# Designing a minibinder against a helical face of IolC

The binder covered a helical surface of the IolC protein, from the Terrabacteria group, where exposed leucine and isoleucine side chains lay among threonines and acidic residues.

Target sequence: MTAVALPDIADLDRAVDDLTDALIATTDAAETSTDGSWYIESTVEELRAALAEVASRGRAVGVPASLLAGTSRAWQAGQVELIQISGQITDNLISWLAIHPEKAA

Starting minibinder, 85 residues: SFSRREMREVIIGVKEKAREGGLSAEELEELLVETAEESGYEELAEFFRNLLKSDPRAKEVFEEIADNIDRLSAFDIFQLIKRFA

Predicted complex (target, then binder):
């Protein structure tokens, strides 16, 4: 039997990759600057958007709500809290995706 | 070569295995290598296998990770290790 990732799972997988990239960019920006430069704020806005996309797609494919904890607060979160939420969410979803049977290709 | 996703997966697996704490830097390296090999990520296993001997600062980083394995998220650990890749 040929295993093929379902379209909705593949979309979530891609959203998690995008969130990971945004998280890395935001964390790197925080390490190289301590002020509220336009660059830092841009990375935070992109991180917030990526997190919202993961939350939406996770709900659509039935990711347990406990693994998406904190995503509803993202719109209010400052940089530090947003990084913490995103780190936990990517850890949760990378683990969840690894045990899904349709991850071939 | 190996991807960032592969490294995150291995680090998550190592955190599951190392919940007790009390690891040395060398024990953490061994667990990372073993976990990468179990997952089939042979190039990543080679990266971990050589890390402590190829970079003198890696031991201090690995000691910090091992001492704080329960407190640090897998993403935190990834950020500490990726500087050597």
């Amino acid at each position: 039997m040929t295993a093929v990732a379902l379209p909705d799972i593949a979309d979530l997988d891609r959203a998690v990759d995008d969130l990971t990239d945004a998280l890395i960019a935001t964390t790197d920006a925080a390490e190289t600057s301590t002020d509220g430069s336009w660059y830092i704020e841009s990375t935070v806005e992109e991180l917030r958007a990526a997190l919202a996309e993961v939350a939406s797609r996770g709900r659509a494919v039935g990711v347990p709500a406990s693994l998406l904890a904190g995503t509803s607060r993202a719109w209010q979160a400052g940089q530090v809290e947003l990084i913490q939420i995103s780190g936990q969410i990517t850890d949760n979803l990378i683990s969840w995706l690894a045990i899904h049977p349709e991850k071939a290709a | 070569s190996f991807s960032r996703r592969e490294m995150r997966e291995v680090i998550i697996g190592v955190k599951e295995k190392a919940r007790e704490g009390g690891l040395s830097a060398e024990e953490l390296e061994e667990l990372l290598v073993e976990t990468a090999e179990e997952s089939g990520y042979e190039e990543l296993a080679e990266f971990f296998r050589n890390l402590l001997k190829s970079d003198p600062r890696a031991k201090e980083v690995f000691e910090e990770i091992a001492d704080n394995i329960d407190r640090l998220s897998a993403f935190d650990i990834f950020q500490l290790i990726k500087r050597f890749a």

All structures and changes in binding described here were predicted by computation, not measured.

From the binder's helix 1, R5 paired with target D13 and D17, R8 bonded to target T90 and D91, and both joined I12 against target I94. From helix 5, F75 and F78 rested on target I24, while the backbone of A74 and F75 hydrogen-bonded to target D91. Every swap below was in the binder.

## 1. R4->D and K82->R

Swapping R4->D in helix 1 and K82->R in helix 5 raised predicted affinity. Position 4 drew away from target I24, and position 82 lost its salt bridge to target D28. These contacts did not explain the gain, but both swaps were carried forward.

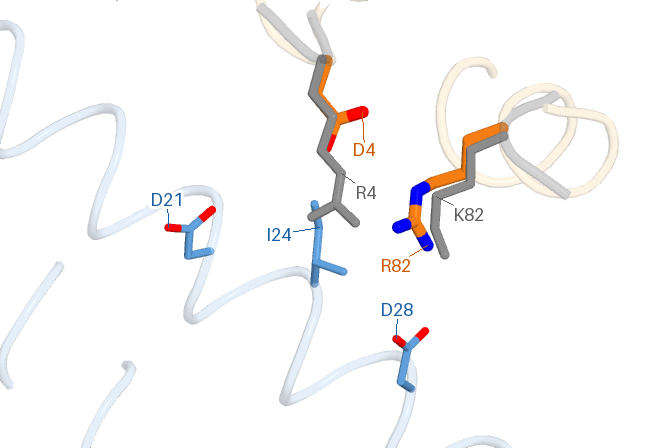
R4->D and K82->R, with old side chains gray, new ones orange, and target D21, I24 and D28 blue. Dashes in these pictures mark polar contacts in a single prediction; the description keeps to bonds found in a majority of the models.

## 2. R8->Q and A74->L

With R8->Q in helix 1 and A74->L in helix 5, the modelled interaction got weaker than in the best design so far. Glutamine still met target I94 but lacked arginine's bonds to T90 and D91. Binder L74 lay against target D91 and I94 without the earlier backbone hydrogen bond. The new packing apparently could not replace the polar bonds.

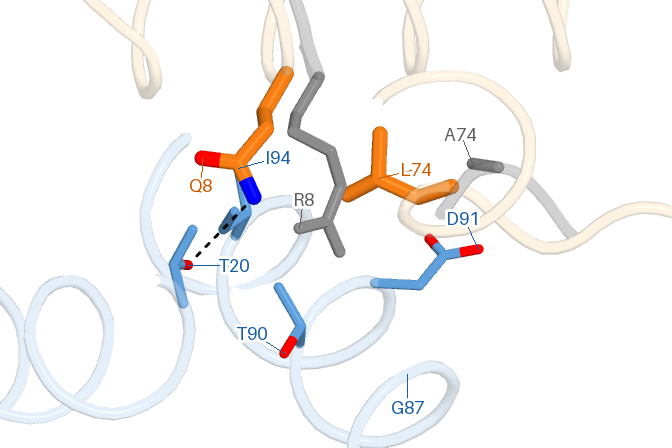
R8->Q and A74->L beside target T90, D91 and I94.

## 3. R8->D and F75->S

This step combined R8->D with F75->S in helix 5, for a large predicted loss. The binder could not be placed reliably. Aspartate would plausibly repel target D91, and serine would leave target L23 and I24 uncovered, but the effects were not separated.

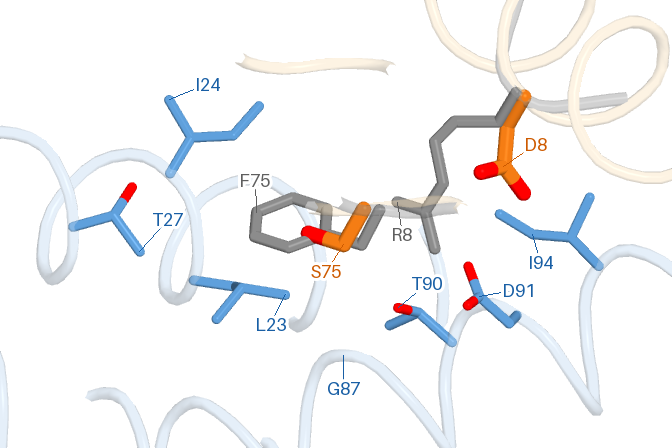
R8->D and F75->S laid onto the earlier design's pose, with target L23, I24, T90 and D91.

## 4. E16->D and F75->N

Predicted binding after E16->D in helix 1 and F75->N was sharply reduced, and no dependable arrangement emerged. Binder E16 had only grazed target S95, whereas F75 had covered target L23, I24 and G87, so losing the ring was the likelier cause.

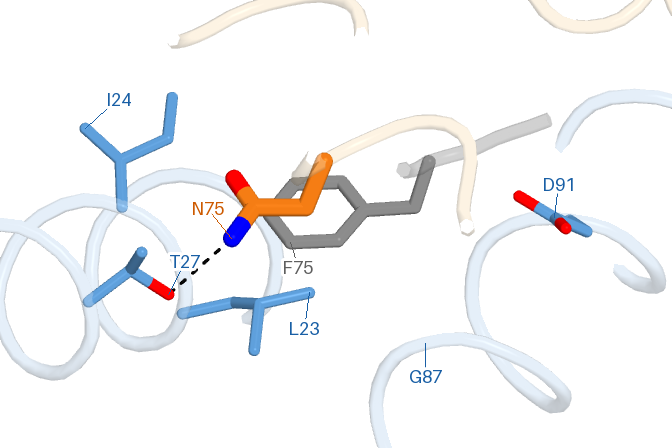
F75->N with target L23, I24 and G87.

## 5. F75->W and R83->K

The helix 5 swaps F75->W and R83->K improved the modelled interface. Tryptophan kept phenylalanine's contacts, and its larger ring also reached target T27. Lysine formed a salt bridge with target E31, where arginine had found no lasting partner. Either could have helped, and both entered the best design so far.

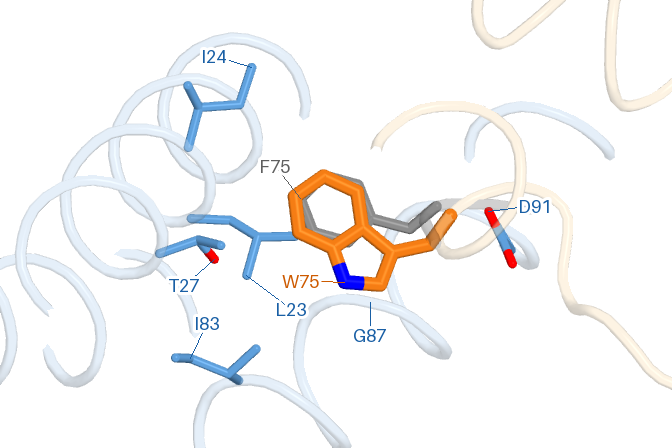
F75->W among target L23, I24, T27 and G87.

## 6. R8->V

On its own, R8->V made predicted affinity much lower, leaving the binder's placement uncertain. A short, nonpolar valine could supply neither the hydrogen bond to target T90 nor the salt bridge to D91, which probably explained the loss.

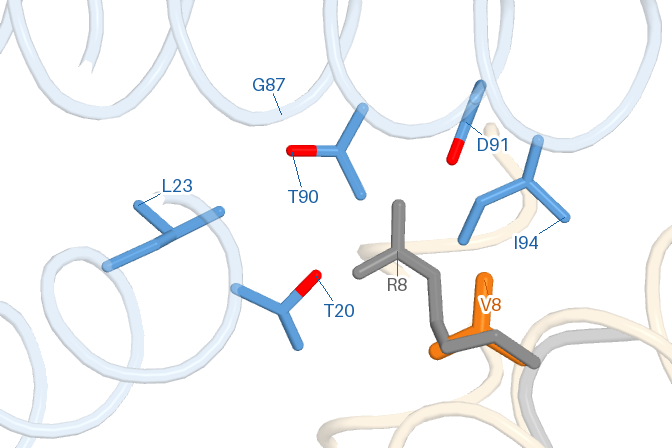
R8->V near target T90, D91 and I94.

## 7. R8->L and R82->N

When R8->L came with R82->N, the modelled interaction got much weaker. Leucine retained only the packing against target I94. Asparagine dropped the salt bridge that binder R82 made to target D28 in the best design so far. Both swaps removed positive charge facing an acidic surface, a likely cost.

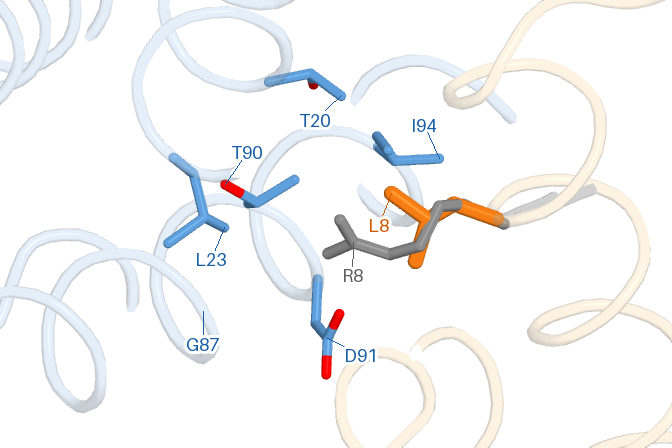
R8->L facing target T90, D91 and I94.

## 8. R5->Y and S73->Y

Pairing R5->Y in helix 1 with S73->Y, in the loop before helix 5, brought a large predicted loss. There was no trustworthy model of the new contacts. Binder S73 had merely brushed target D91, but R5 had formed salt bridges to target D13 and D17, which a neutral tyrosine could not reproduce.

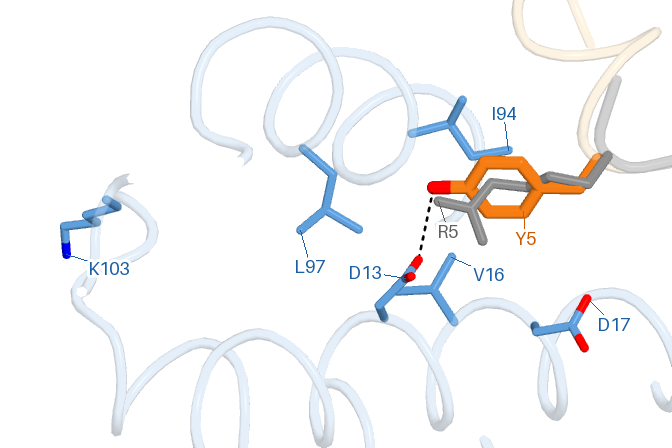
R5->Y with target D13, D17 and I94.

## 9. S73->Y

Tried alone, S73->Y reduced predicted binding. Tyrosine gained packing and a hydrogen bond with target Q88, so the contacts did not account for the result. The loss was smaller than in step 8, suggesting that replacing binder R5 had done additional harm there.

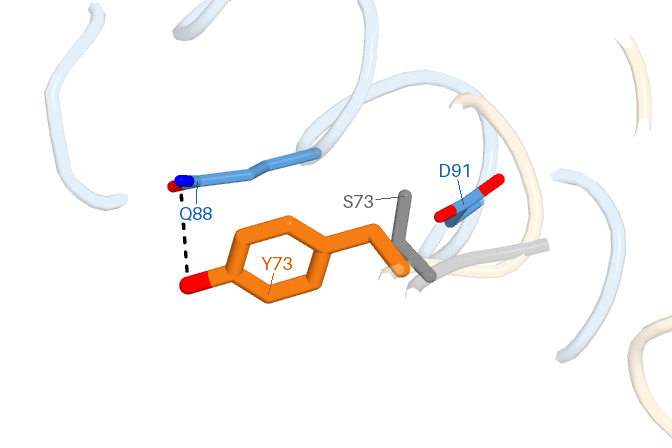
S73->Y beside target Q88 and D91.

## 10. R8->L and S54->E

With R8->L and, in helix 3, S54->E, the modelled interface deteriorated. Neither residue at binder position 54 engaged the target consistently. Leucine again touched target I94 without bonding to T90 or D91, making it the more probable cause.

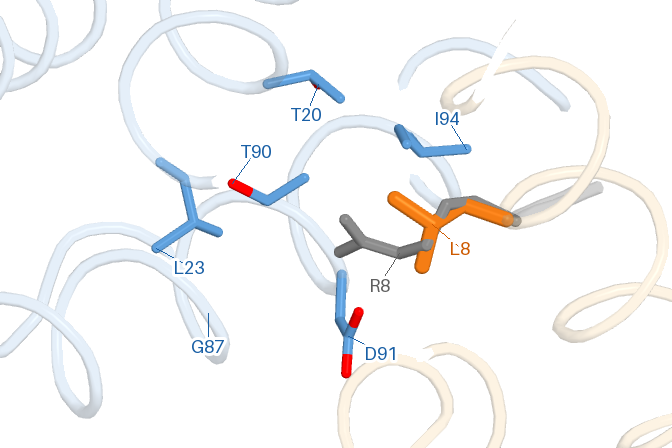
R8->L shown with target T90, D91 and I94.

## 11. Q79->Y

The single swap Q79->Y in helix 5 produced a large predicted gain. Glutamine had hardly reached target T27 and E31, whereas tyrosine lay against both and hydrogen-bonded to D28. A broad ring with a polar tip seemed well suited to this partly charged patch. Y79 became part of the best design so far.

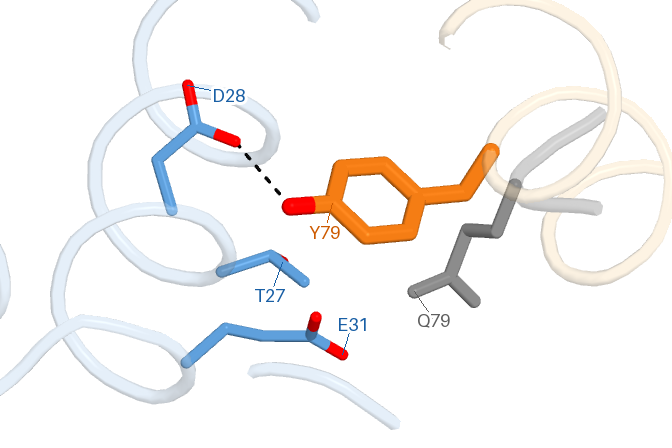
Q79->Y with target T27, D28 and E31.

## 12. R82->K

After R82->K, predicted binding was essentially unchanged. With binder Y79 present, R82 had already exchanged its salt bridge to target D28 for packing against I24, and lysine packed there too. Either long side chain apparently served, and arginine stayed.

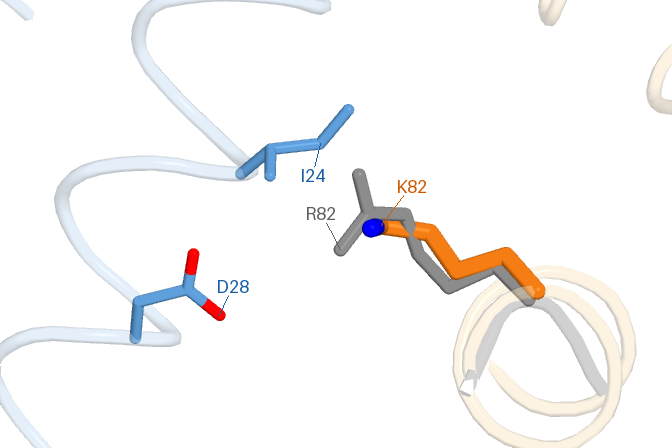
R82->K near target I24 and D28.

## 13. Y79->P

Introducing Y79->P left predicted affinity far lower. The position lost its hold on target T27, D28 and E31, while binder W75 and R82 came away from target T27 and I24, respectively. Proline lacks a backbone NH, so it may have distorted helix 5 as well as removing the ring.

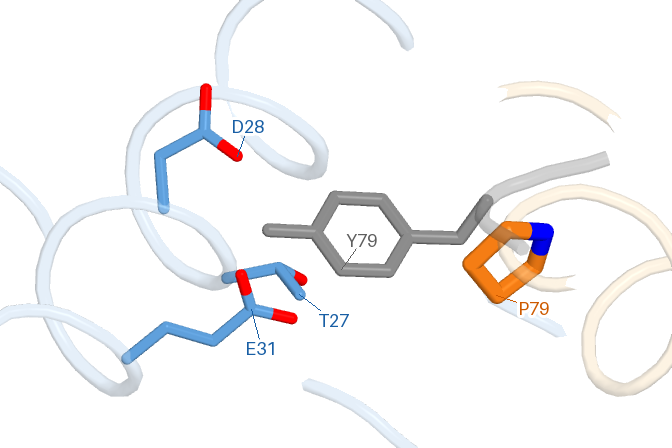
Y79->P opposite target T27, D28 and E31.

## 14. W75->F and Y79->R

Together, W75->F and Y79->R greatly weakened the modelled interaction. Phenylalanine no longer covered target I24. Arginine hydrogen-bonded to target T27 and formed salt bridges with D28 and E31, which looked favorable. Charge pairing here apparently could not make up for the lost aromatic surface.

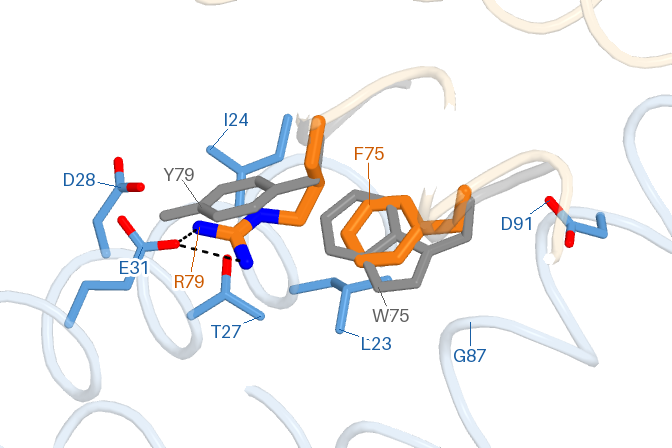
W75->F and Y79->R with target I24, T27, D28 and E31.

## 15. I12->M and F78->I

Under I12->M in helix 1 and F78->I in helix 5, the modelled interface deteriorated severely, with no reliable placement of the binder. Binder I12 had sat against target D91 and I94, and F78 against target I24. Both replacements were hydrophobic, so shape probably mattered at one or both sites.

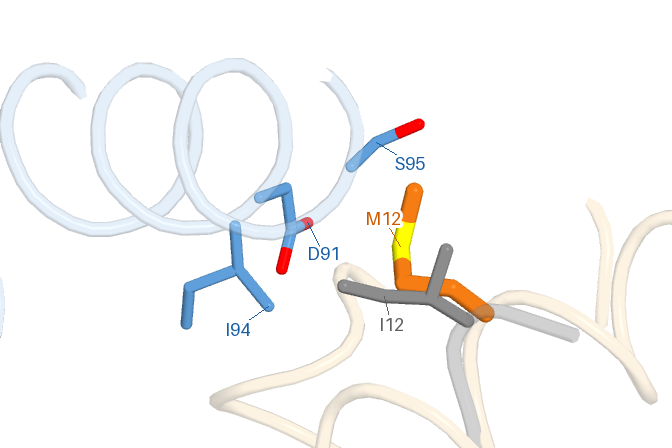
I12->M laid onto the earlier design's pose, with target D91, I94 and S95.

## 16. E9->V and R82->Y

The swaps E9->V in helix 1 and R82->Y left predicted affinity about level. Valine, like glutamate, only skimmed target I94. Tyrosine kept the packing on target I24 and added a hydrogen bond to D28, while binder I12 lost contact with target D91. Neither swap was kept.

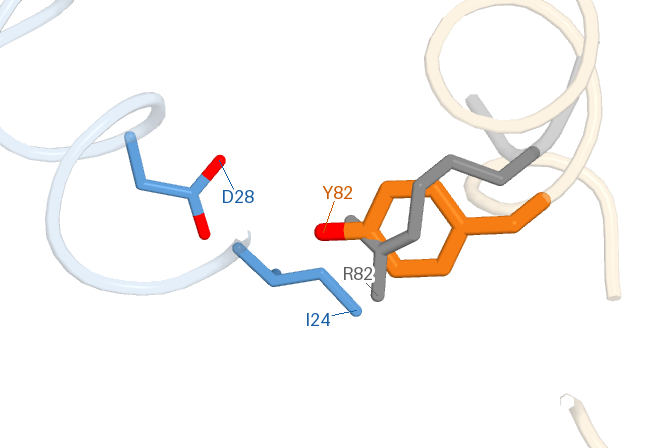
R82->Y beside target I24 and D28.

## 17. W75->F and R82->K

Combining W75->F with R82->K gave a predicted loss. The smaller ring missed target T27, and binder K83 shifted its salt bridge from target E31 to D28. Binder K82 still met target I24, and that swap alone had been neutral in step 12, which pointed to the loss of tryptophan as the cause.

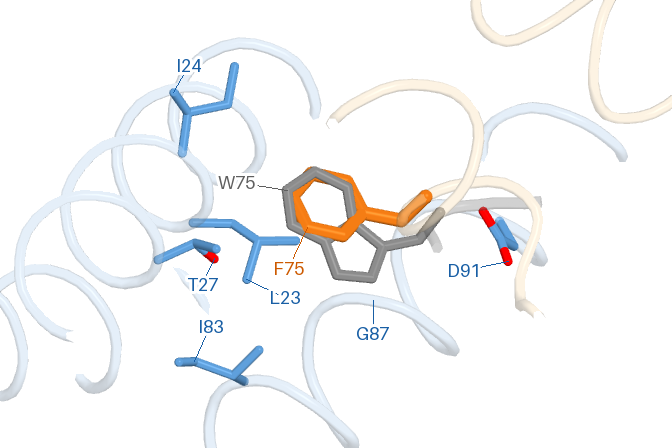
W75->F among target L23, I24, T27 and G87.

## 18. R8->Y and S73->K

With R8->Y and S73->K, the modelled interaction was about as strong as before. Tyrosine replaced the salt bridge to target D91 with hydrogen bonds to its side chain and backbone, and spread across target T20, T90 and I94. Lysine leaned on target Q88. Keeping a polar bond to D91 may have set tyrosine apart from the earlier replacements for binder R8, although lysine could also have compensated. The best design so far was retained.

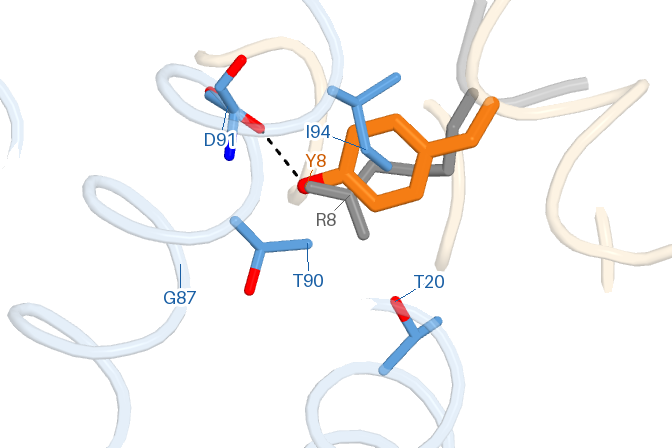
R8->Y with target T20, T90, D91 and I94.

## 19. W75->I

The swap W75->I strongly reduced predicted binding, and the binder's position could not be settled. A compact, branched isoleucine presumably could not span target L23, I24, T27 and G87 as the flat ring had.

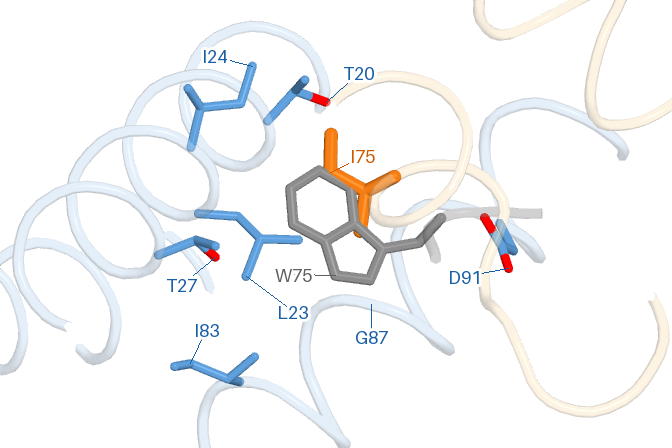
W75->I facing target L23, I24, T27 and G87.

## What the predictions favored

The best design overall came from step 11. It carried R4->D, F75->W, Q79->Y, K82->R and R83->K, and its predicted affinity was far higher than that of the starting design.

Final sequence: SFSDREMREVIIGVKEKAREGGLSAEELEELLVETAEESGYEELAEFFRNLLKSDPRAKEVFEEIADNIDRLSAWDIFYLIRKFA

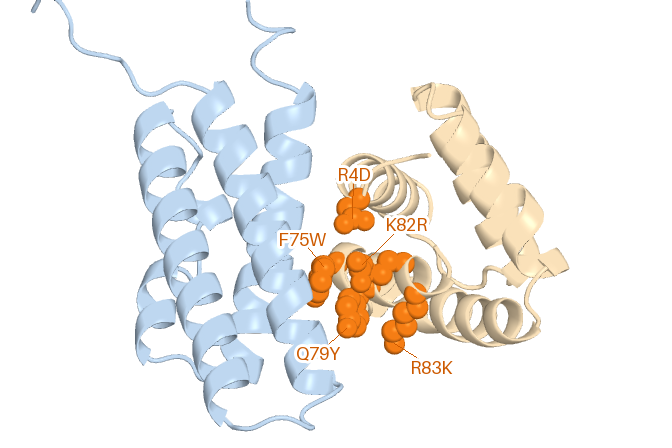
The whole final complex, with the target pale blue, the binder pale orange, and side chains that differ from the start as orange spheres.

On the binder's helix 5, the predictions favored large aromatics: tryptophan at 75 over target L23, I24, T27 and G87, and tyrosine at 79 against target T27, D28 and E31. On helix 1, they favored a long side chain at 8 able to bond to target D91. Arginine served, and tyrosine matched it when accompanied by binder K73.

Evidence from paired swaps, and therefore less certain, supported binder R5 near target D13 and D17, binder K83 near target E31, and the hydrophobic shapes of binder I12 and F78. Binder position 82 was more tolerant once Y79 was present, accepting arginine, lysine or tyrosine.

The predictions argued against small or nonaromatic residues at binder position 75, proline and probably arginine at 79, tyrosine at 73, and any residue at 8 that gave up polar bonding to target D91.